The target is a transcriptional repressor from Ruminococcus, possibly just one domain of it: MIINTNRIFRRIIMRYSKQRELVLKTVLENKIHPNAEFVYNTLKEEYPDLSLGTVYRNLNSLVKNDMLRKISIPNGSDCFDGTLAEHQHLVCTQCGKVIDICIPELEKVSNNVLIKTGFTINSSSLAFEGICKECNK

The starting design is a minibinder of 86 residues: MDPRAKMFAVEIARAFERHLSPSMRGELKFAVIRYLTSGPREAERILEEFLRRVRASYPNGEELAAELRPVFRRGRREFGAMRRAQ

Here is the predicted structure of the unmutated complex.
Amino acid sequence: MIINTNRIFRRIIMRYSKQRELVLKTVLENKIHPNAEFVYNTLKEEYPDLSLGTVYRNLNSLVKNDMLRKISIPNGSDCFDGTLAEHQHLVCTQCGKVIDICIPELEKVSNNVLIKTGFTINSSSLAFEGICKECNK
Amino acid sequence: MDPRAKMFAVEIARAFERHLSPSMRGELKFAVIRYLTSGPREAERILEEFLRRVRASYPNGEELAAELRPVFRRGRREFGAMRRAQ
């Protein structure tokens, strides 16, 4: 037995929250890397009692539980990404634009670490900060 | 994408974090979501296709496939129960 099946499903059921589901759904349906304010403004029409603070706490909980990734924006509001595939982010320090990029060679890094050290990488986080094409004019 | 299906997919993939590469855990999440949200015939095709990739990718692929199959099927049962309760 590689895994404990009962523990997995008990955790899923115990951690369910309607507010967290709504926040997650909003990020998943809006693939513009929304920030907390966008999520709040999108939800407040139907759920007027939902505070910005509650939205922010749910977003951070979703990041902590690997349901979302947080994209740090220099001098701006953090954004959130719900993409399942492993990818990296390019963040423009001039305009704040976030571009998704897939760098297949980075998957080889995990294999090299295992071969050289015996250490298994379970997760990593990588973002590149720079100046986008439009800002480089 | 269905947010409840994503919740199941992430937790299931986390359970295999020491056994599957980051890339394969990504494929697992996609497979779980599709399995939970597709009709029975399509769901079984999705599961078997994913398990074939696992068997081809790992020396212990048969053991991994044997562990994964019941997890997918229980996930579908629990997912169905959760949807009806809401």
């Amino acid at each position: 037995m590689i895994i404990n099946t009962n523990r997995i499903f008990r955790r899923i059921i115990m951690r369910y929250s309607k507010q967290r589901e709504l926040v997650l759904k909003t990020v998943l349906e809006n693939k513009i890397h929304p920030n907390a304010e966008f999520v709040y403004n999108t939800l407040k029409e139907e759920y007027p009692d939902l505070s910005l603070g509650t939205v922010y706490r749910n977003l951070n909980s979703l990041v902590k539980n690997d349901m979302l990734r947080k994209i740090s924006i220099p001098n701006g509001s953090d954004c959130f990404d719900g993409t399942l595939a492993e990818h990296q982010h390019l963040v423009c320090t001039q305009c704040g634009k976030v571009i998704d990029i897939c760098i297949p060679e980075l998957e080889k890094v995990s294999n090299n670490v295992l071969i050289k050290t015996g250490f298994t990488i379970n997760s990593s986080s990588l973002a590149f900060e720079g100046i986008c094409k439009e800002c480089n004019k | 994408m269905d947010p409840r299906a994503k919740m199941f997919a992430v937790e299931i993939a986390r359970a295999f974090e020491r056994h599957l590469s980051p890339s394969m855990r990504g494929e697992l999440k996609f497979a779980v979501i599709r399995y939970l949200t597709s009709g029975p015939r399509e769901a079984e095709r999705i599961l078997e296709e994913f398990l074939r990739r696992v068997r081809a990718s790992y020396p212990n692929g048969e053991e991994l496939a044997a562990e994964l199959r019941p997890v997918f099927r229980r996930g579908r049962r629990e997912f169905g129960a959760m949807r009806r309760a809401q």

All structures and binding effects described here are computed, not measured in a laboratory.

The binder meets the target mainly through its first and fourth helices. Helix 1 runs across the target's hydrophobic Leu24, Leu28 and Met67, with salt bridges to target Arg15, Glu21 and Asp66. Helices 1 and 4 together cover a second hydrophobic patch, formed by target Phe9, Ile12, Ile13 and Tyr16, while helix 2 rests against target Leu84. Every edit is made in the binder, starting from the best design so far, called the working design.

## Design 1: Gly75Ala

Gly75, in helix 4, only grazes target Phe9. Relative to the starting design, Gly75Ala is predicted to benefit binding. The new methyl group sits against the Phe9 ring, although the binder's Val71 loses its contact there. Alanine probably fills a small gap, and it also favors a helix more than glycine does. The edit joins the working design.

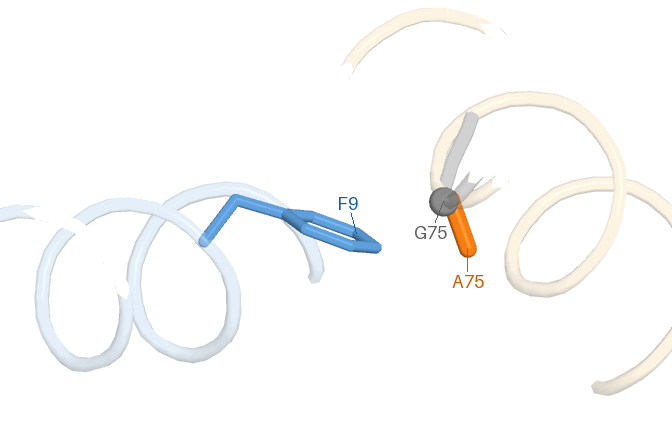
Gly75Ala beside target Phe9, with the old residue in gray, the new one in orange and the target in blue. Only one of the repeated predictions is pictured each time, with dashes for its possible hydrogen bonds; the discussion ignores those that don't recur across predictions.

## Design 2: Pro3Leu

Pro3 opens helix 1 and nestles against target Glu21, Leu24 and Lys25. Predicted binding after Pro3Leu is much weaker. The binder can no longer be placed reliably on the target, so there are no new contacts to read. Leucine may be too large for a spot so close to the target's helix. Proline stays.

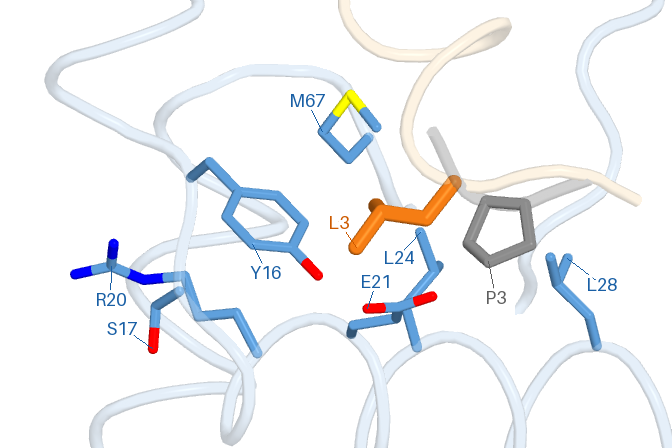
Pro3Leu among target residues including Glu21, Leu24 and Leu28.

## Design 3: Phe8Met and Ile33Lys

Phe8, in helix 1, lies against target Phe9 and Ile12, while Ile33, in helix 2, just brushes target Leu84. With Phe8Met and Ile33Lys, the computed affinity falls sharply. Methionine keeps the contact with target Phe9 but loses Ile12, and lysine remains at the fringe of Leu84. The missing ring could be responsible, as could a charge beside a hydrophobic residue. Neither edit is kept.

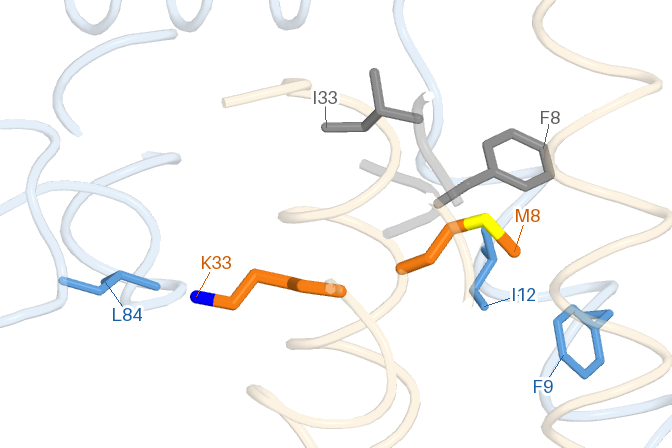
Phe8Met and Ile33Lys with target Phe9, Ile12 and Leu84.

## Design 4: His19Phe

His19, in the loop after helix 1, touches the target's Met1. Modelling His19Phe suggests essentially unchanged binding. Phenylalanine also reaches target Ile3, but the end of the target chain may be too mobile for extra contact to count for much. The working design keeps histidine.

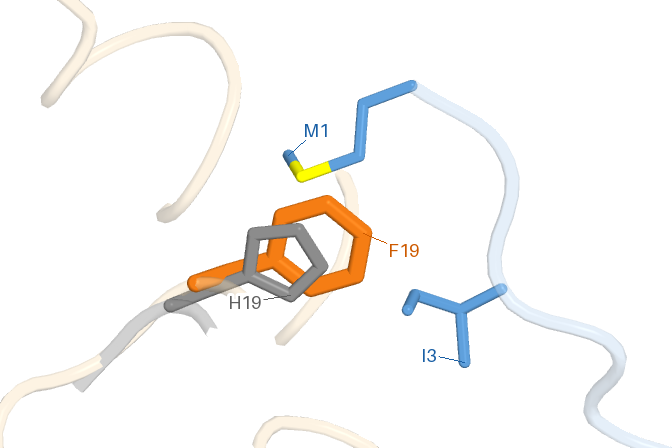
His19Phe near target Met1 and Ile3.

## Design 5: Glu11Ile

Glu11, in helix 1, rests on target Ile12 and forms a salt bridge with target Arg15. Relative to the working design, Glu11Ile is predicted to make a poorer binder. Isoleucine touches target Arg11 and Ile12 but cannot pair with a charge. Hydrophobic contact seems a poor substitute for an acid beside these arginines, and glutamate is retained.

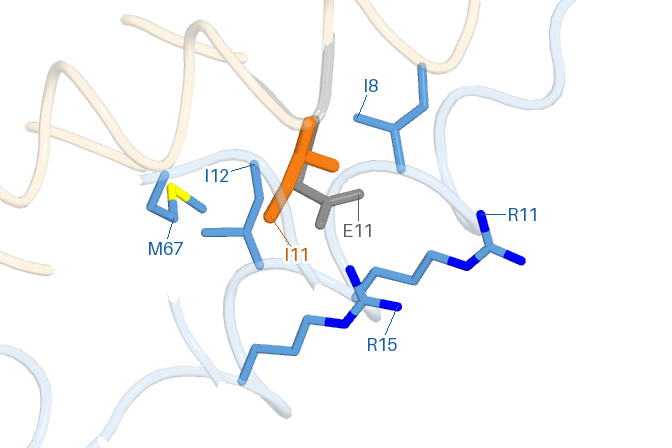
Glu11Ile with target Ile8, Arg11, Ile12, Arg15 and Met67.

## Design 6: Phe8Val

The ring of the binder's Phe8 spans target Phe9 and Ile12. Phe8Val is expected to be detrimental to binding. Valine holds on to Ile12 but no longer reaches Phe9. Since this edit stands alone, it suggests that position 8 needs a side chain large enough to cover both. Phenylalanine stays.

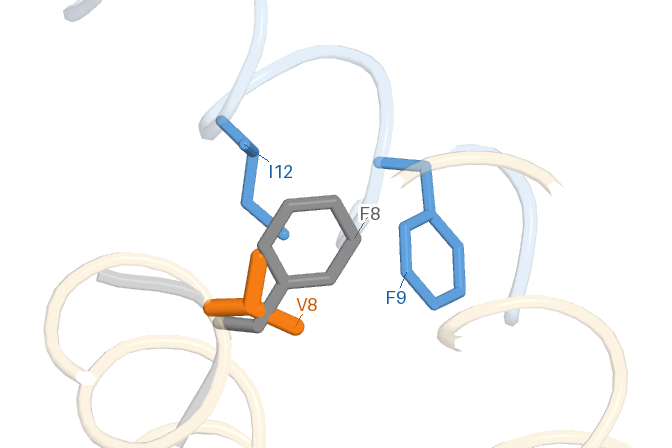
Phe8Val beside target Phe9 and Ile12.

## Design 7: Glu67Leu

In the working design, Glu67 of helix 4 touches target Met1 and Ile3 and hydrogen-bonds to the Ile3 backbone. Computed binding after Glu67Leu is about the same. Leucine keeps only the Met1 contact, so the hydrogen bond apparently contributes little, perhaps because water can readily replace it. The edit is not adopted.

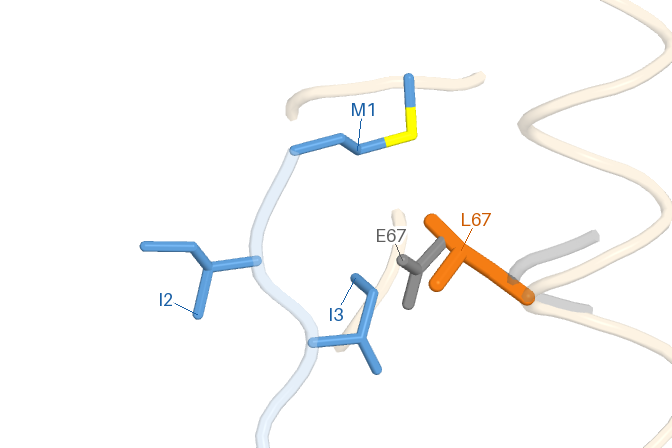
Glu67Leu alongside target Met1, Ile2 and Ile3.

## Design 8: Pro3Ile and Glu63Arg

Pro3 sits against target Glu21, Leu24 and Lys25, while Glu63, in helix 4, touches target Met1 and hydrogen-bonds to its backbone. With Pro3Ile and Glu63Arg, the predicted affinity drops steeply. No dependable bound arrangement emerges. Crowding at position 3 would agree with Pro3Leu, although the charge reversal at position 63 may contribute. Both edits are discarded.

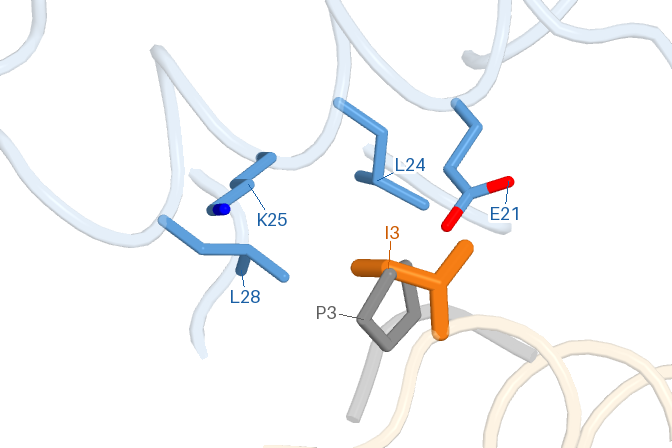
Pro3Ile with target Glu21, Leu24, Lys25 and Leu28.

## Design 9: Met1Glu and Arg14Tyr

The binder's Met1 touches target Leu28. Its Arg14, in helix 1, forms a salt bridge with target Asp66 and a hydrogen bond to the Asn65 backbone, while lying near the like charges of target Arg11 and Arg15. Modelling Met1Glu with Arg14Tyr suggests far poorer binding. Glutamate lies against target Leu84 instead of Leu28, and tyrosine merely skims Arg11. Losing the arginine's polar bonds is a plausible cause, but the two edits are not separated. Neither is kept.

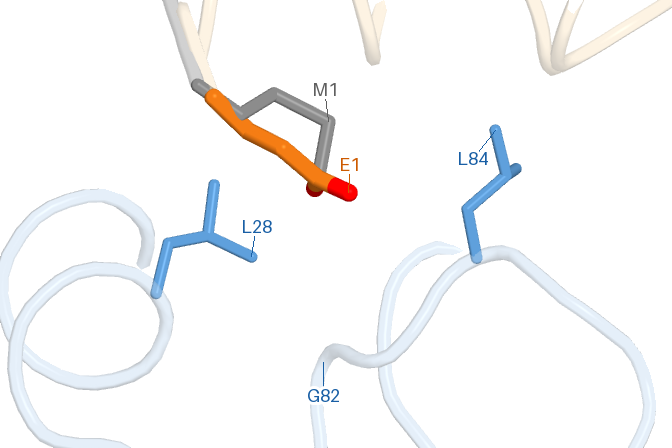
Met1Glu near target Leu28, Gly82 and Leu84.

## Design 10: Pro3Arg and Glu17His

Pro3 contacts target Glu21, Leu24 and Lys25, whereas Glu17, in the loop after helix 1, scarcely reaches target Thr120 and Asn122. Relative to the working design, Pro3Arg with Glu17His is predicted to make a much poorer binder. The complex is too uncertain to interpret. Arginine could in principle pair with target Glu21, but its bulk is a likely problem, and the histidine's share is unknown. Both edits are dropped.

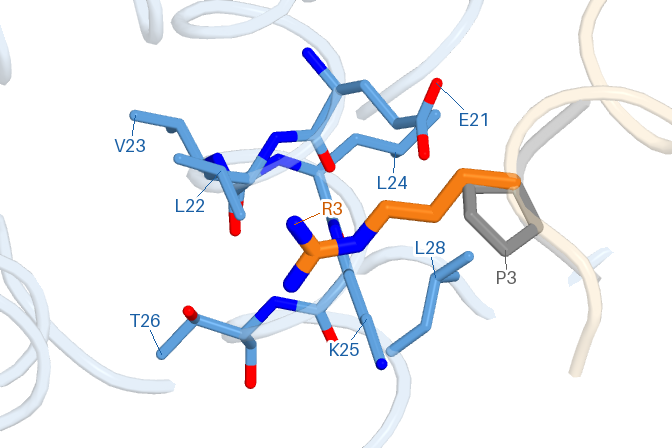
Pro3Arg laid onto the working design's pose, with target residues including Glu21, Leu24, Lys25 and Leu28.

## Design 11: Val10Tyr

Val10, midway along helix 1, is tucked against target Asp66 and Met67. Val10Tyr is expected to be highly detrimental to binding. The variant has no trustworthy placement on the target. A tyrosine ring probably cannot fit where the compact valine sits without pushing the helix away. Valine remains.

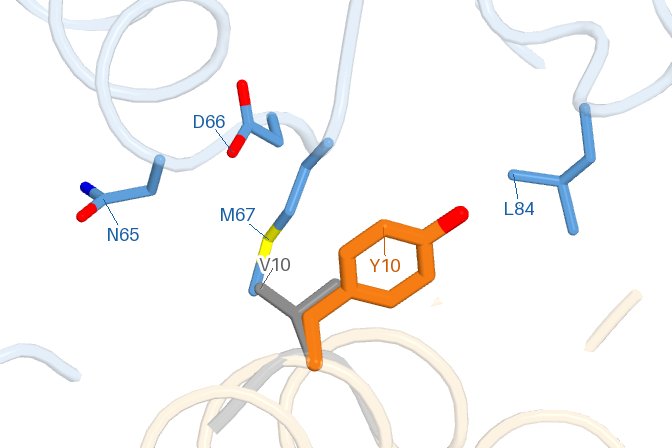
Val10Tyr with target Asn65, Asp66, Met67 and Leu84.

## Design 12: Glu17Arg

The binder's loop residue Glu17 makes only glancing contact with target Thr120 and Asn122. Predicted binding after Glu17Arg is stronger. Arginine touches the same pair just as lightly, so the contacts do not explain the gain. A longer-range charge effect or a change in the loop is possible. The edit enters the working design.

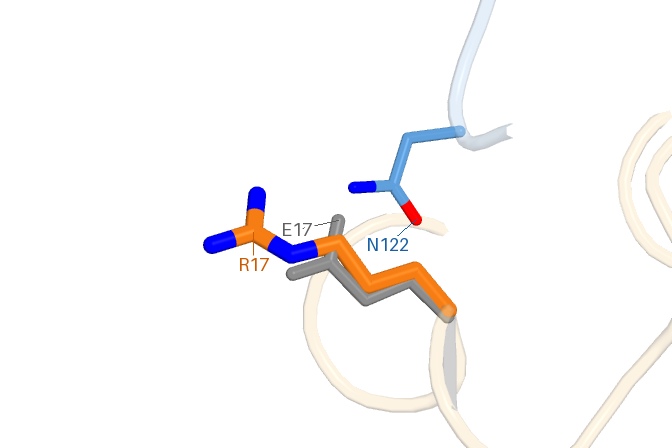
Glu17Arg near target Asn122.

## Design 13: Arg4Met and Lys6Tyr

Both positions are in helix 1. Arg4 hydrogen-bonds to target Tyr16 and forms a salt bridge with target Glu21, but sits near the positive target Lys18. Lys6 touches target Leu28 and Met67 and bonds to the backbones of Met67 and Gly82. With Arg4Met and Lys6Tyr, the computed affinity rises.

Methionine rests on target Tyr16, giving up both the polar bonds and the like-charge encounter. Tyrosine lies among target Leu24, Leu28, Met67 and Leu84, hydrogen-bonding to the Met67 backbone and to the backbone and side chain of target Thr83. A ring tipped with a hydroxyl seems well suited to this hydrophobic hollow with its polar rim, though neither edit can be credited alone. Both are carried forward.

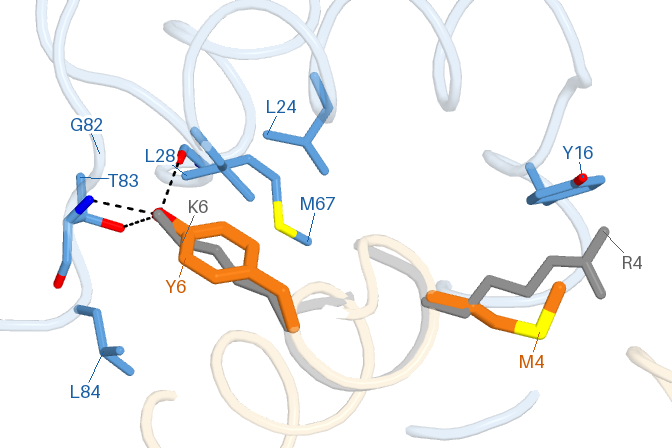
Arg4Met and Lys6Tyr with target residues including Tyr16, Leu24, Leu28, Met67, Thr83 and Leu84.

## Design 14: Gln86Ile

Gln86, at the binder's C-terminus, touches and hydrogen-bonds to target Tyr16. Modelling Gln86Ile suggests little change in binding. Isoleucine keeps the contact without the hydrogen bond, which may be worth little at a chain end. Glutamine stays.

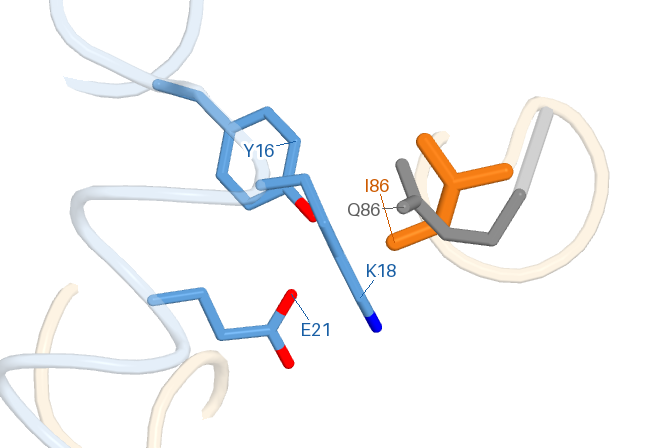
Gln86Ile with target Tyr16, Lys18 and Glu21.

## Design 15: His19Ile

The binder's His19 still leans on target Met1. Relative to the working design, His19Ile is predicted to make a roughly equivalent binder. Like phenylalanine earlier, isoleucine adds contact with target Ile3, again suggesting that more hydrophobic surface here earns little. The edit is left out.

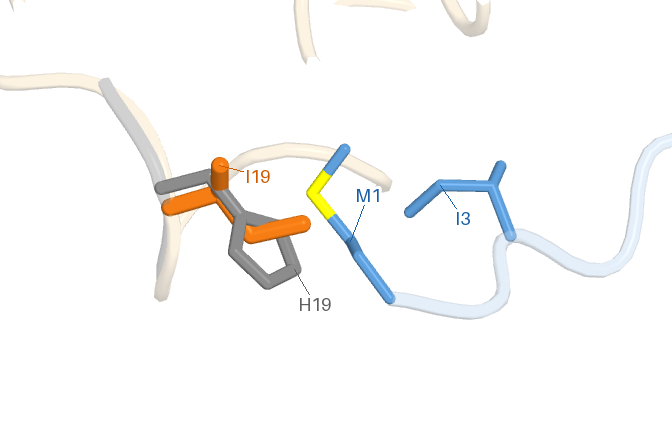
His19Ile beside target Met1 and Ile3.

## Design 16: Pro3Asn and Ile33Val

Pro3 meets target Glu21, Leu24 and Lys25, and Ile33 now sits against target Leu84. Pro3Asn with Ile33Val is expected to be detrimental to binding. Asparagine retains only Lys25, valine hardly reaches Leu84, and the binder's Met4 loses target Tyr16. Looser packing at either edited position could explain the decline. Neither edit is retained.

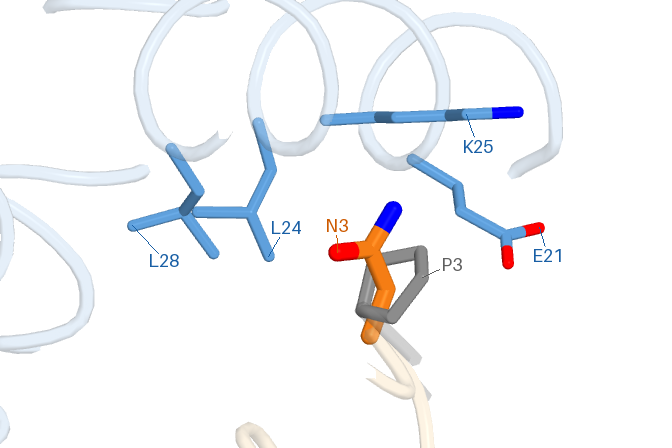
Pro3Asn with target Glu21, Leu24, Lys25 and Leu28.

## Design 17: Ser23Asp

Ser23, early in helix 2, is only just in contact with target Glu107. Computed binding after Ser23Asp is about the same. Aspartate brings a negative charge near that glutamate, but water probably screens the repulsion at this edge of the interface. Serine is kept.

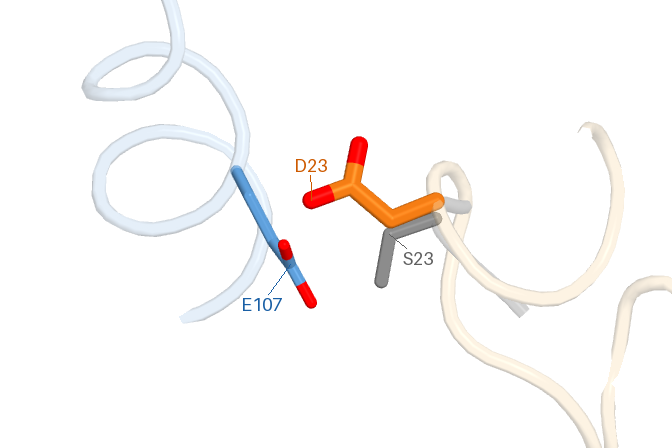
Ser23Asp near target Glu107.

## Design 18: Pro3Ala and Val71Thr

Pro3 lies against target Glu21, Leu24 and Lys25, while Val71, in helix 4, lightly brushes target Thr5, Ile8 and Phe9. With Pro3Ala and Val71Thr, the predicted affinity stays about where it was. Alanine keeps Leu24 and Lys25, and threonine settles against Thr5. Small size may therefore matter more at position 3 than the proline ring itself, although compensation by the threonine cannot be excluded. Neither edit is adopted.

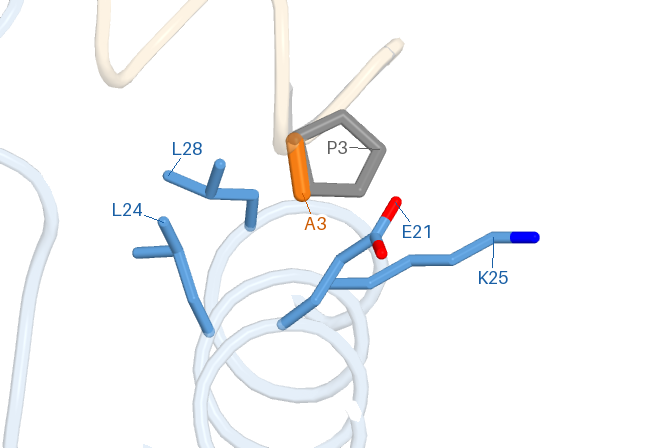
Pro3Ala with target Glu21, Leu24, Lys25 and Leu28.

## What the target wants from a binder

The best design overall carries Arg4Met, Lys6Tyr, Glu17Arg and Gly75Ala: MDPMAYMFAVEIARAFRRHLSPSMRGELKFAVIRYLTSGPREAERILEEFLRRVRASYPNGEELAAELRPVFRRARREFGAMRRAQ

It is predicted to bind far better than the starting design, and its interface is modelled with confidence.

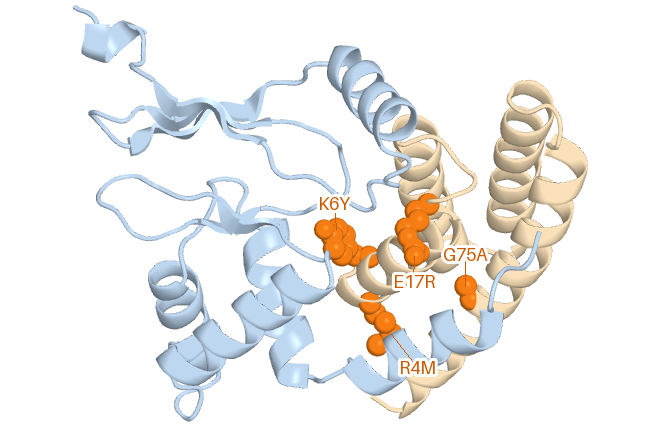
The whole final complex, with the target in pale blue, the binder in pale orange and the side chains that differ from the start as orange spheres.

The predictions favor a closely fitted helix 1. It does best with a small residue, proline or perhaps alanine, at position 3, a compact valine at 10, and phenylalanine at 8 to span target Phe9 and Ile12. Methionine at 4 and tyrosine at 6 are favored as a pair, with the tyrosine among target Leu24, Leu28, Met67 and Leu84. An acid at 11 complements target Arg11 and Arg15, and arginine at 14 pairs with target Asp66, though its importance is inferred from a double edit.

Beyond that helix, the predictions prefer alanine to glycine at 75, against target Phe9. They also prefer arginine to glutamate at 17. That arginine hydrogen-bonds to target Asn122 in the final model, but its benefit appears before the bond does. Binder positions 19, 23, 67 and 86 tolerate the edits tried without clear gain.

The changes to avoid, by these predictions, are added bulk at binder positions 3 and 10, loss of the ring at 8, and removal of the complementary charge at 11 and probably at 14.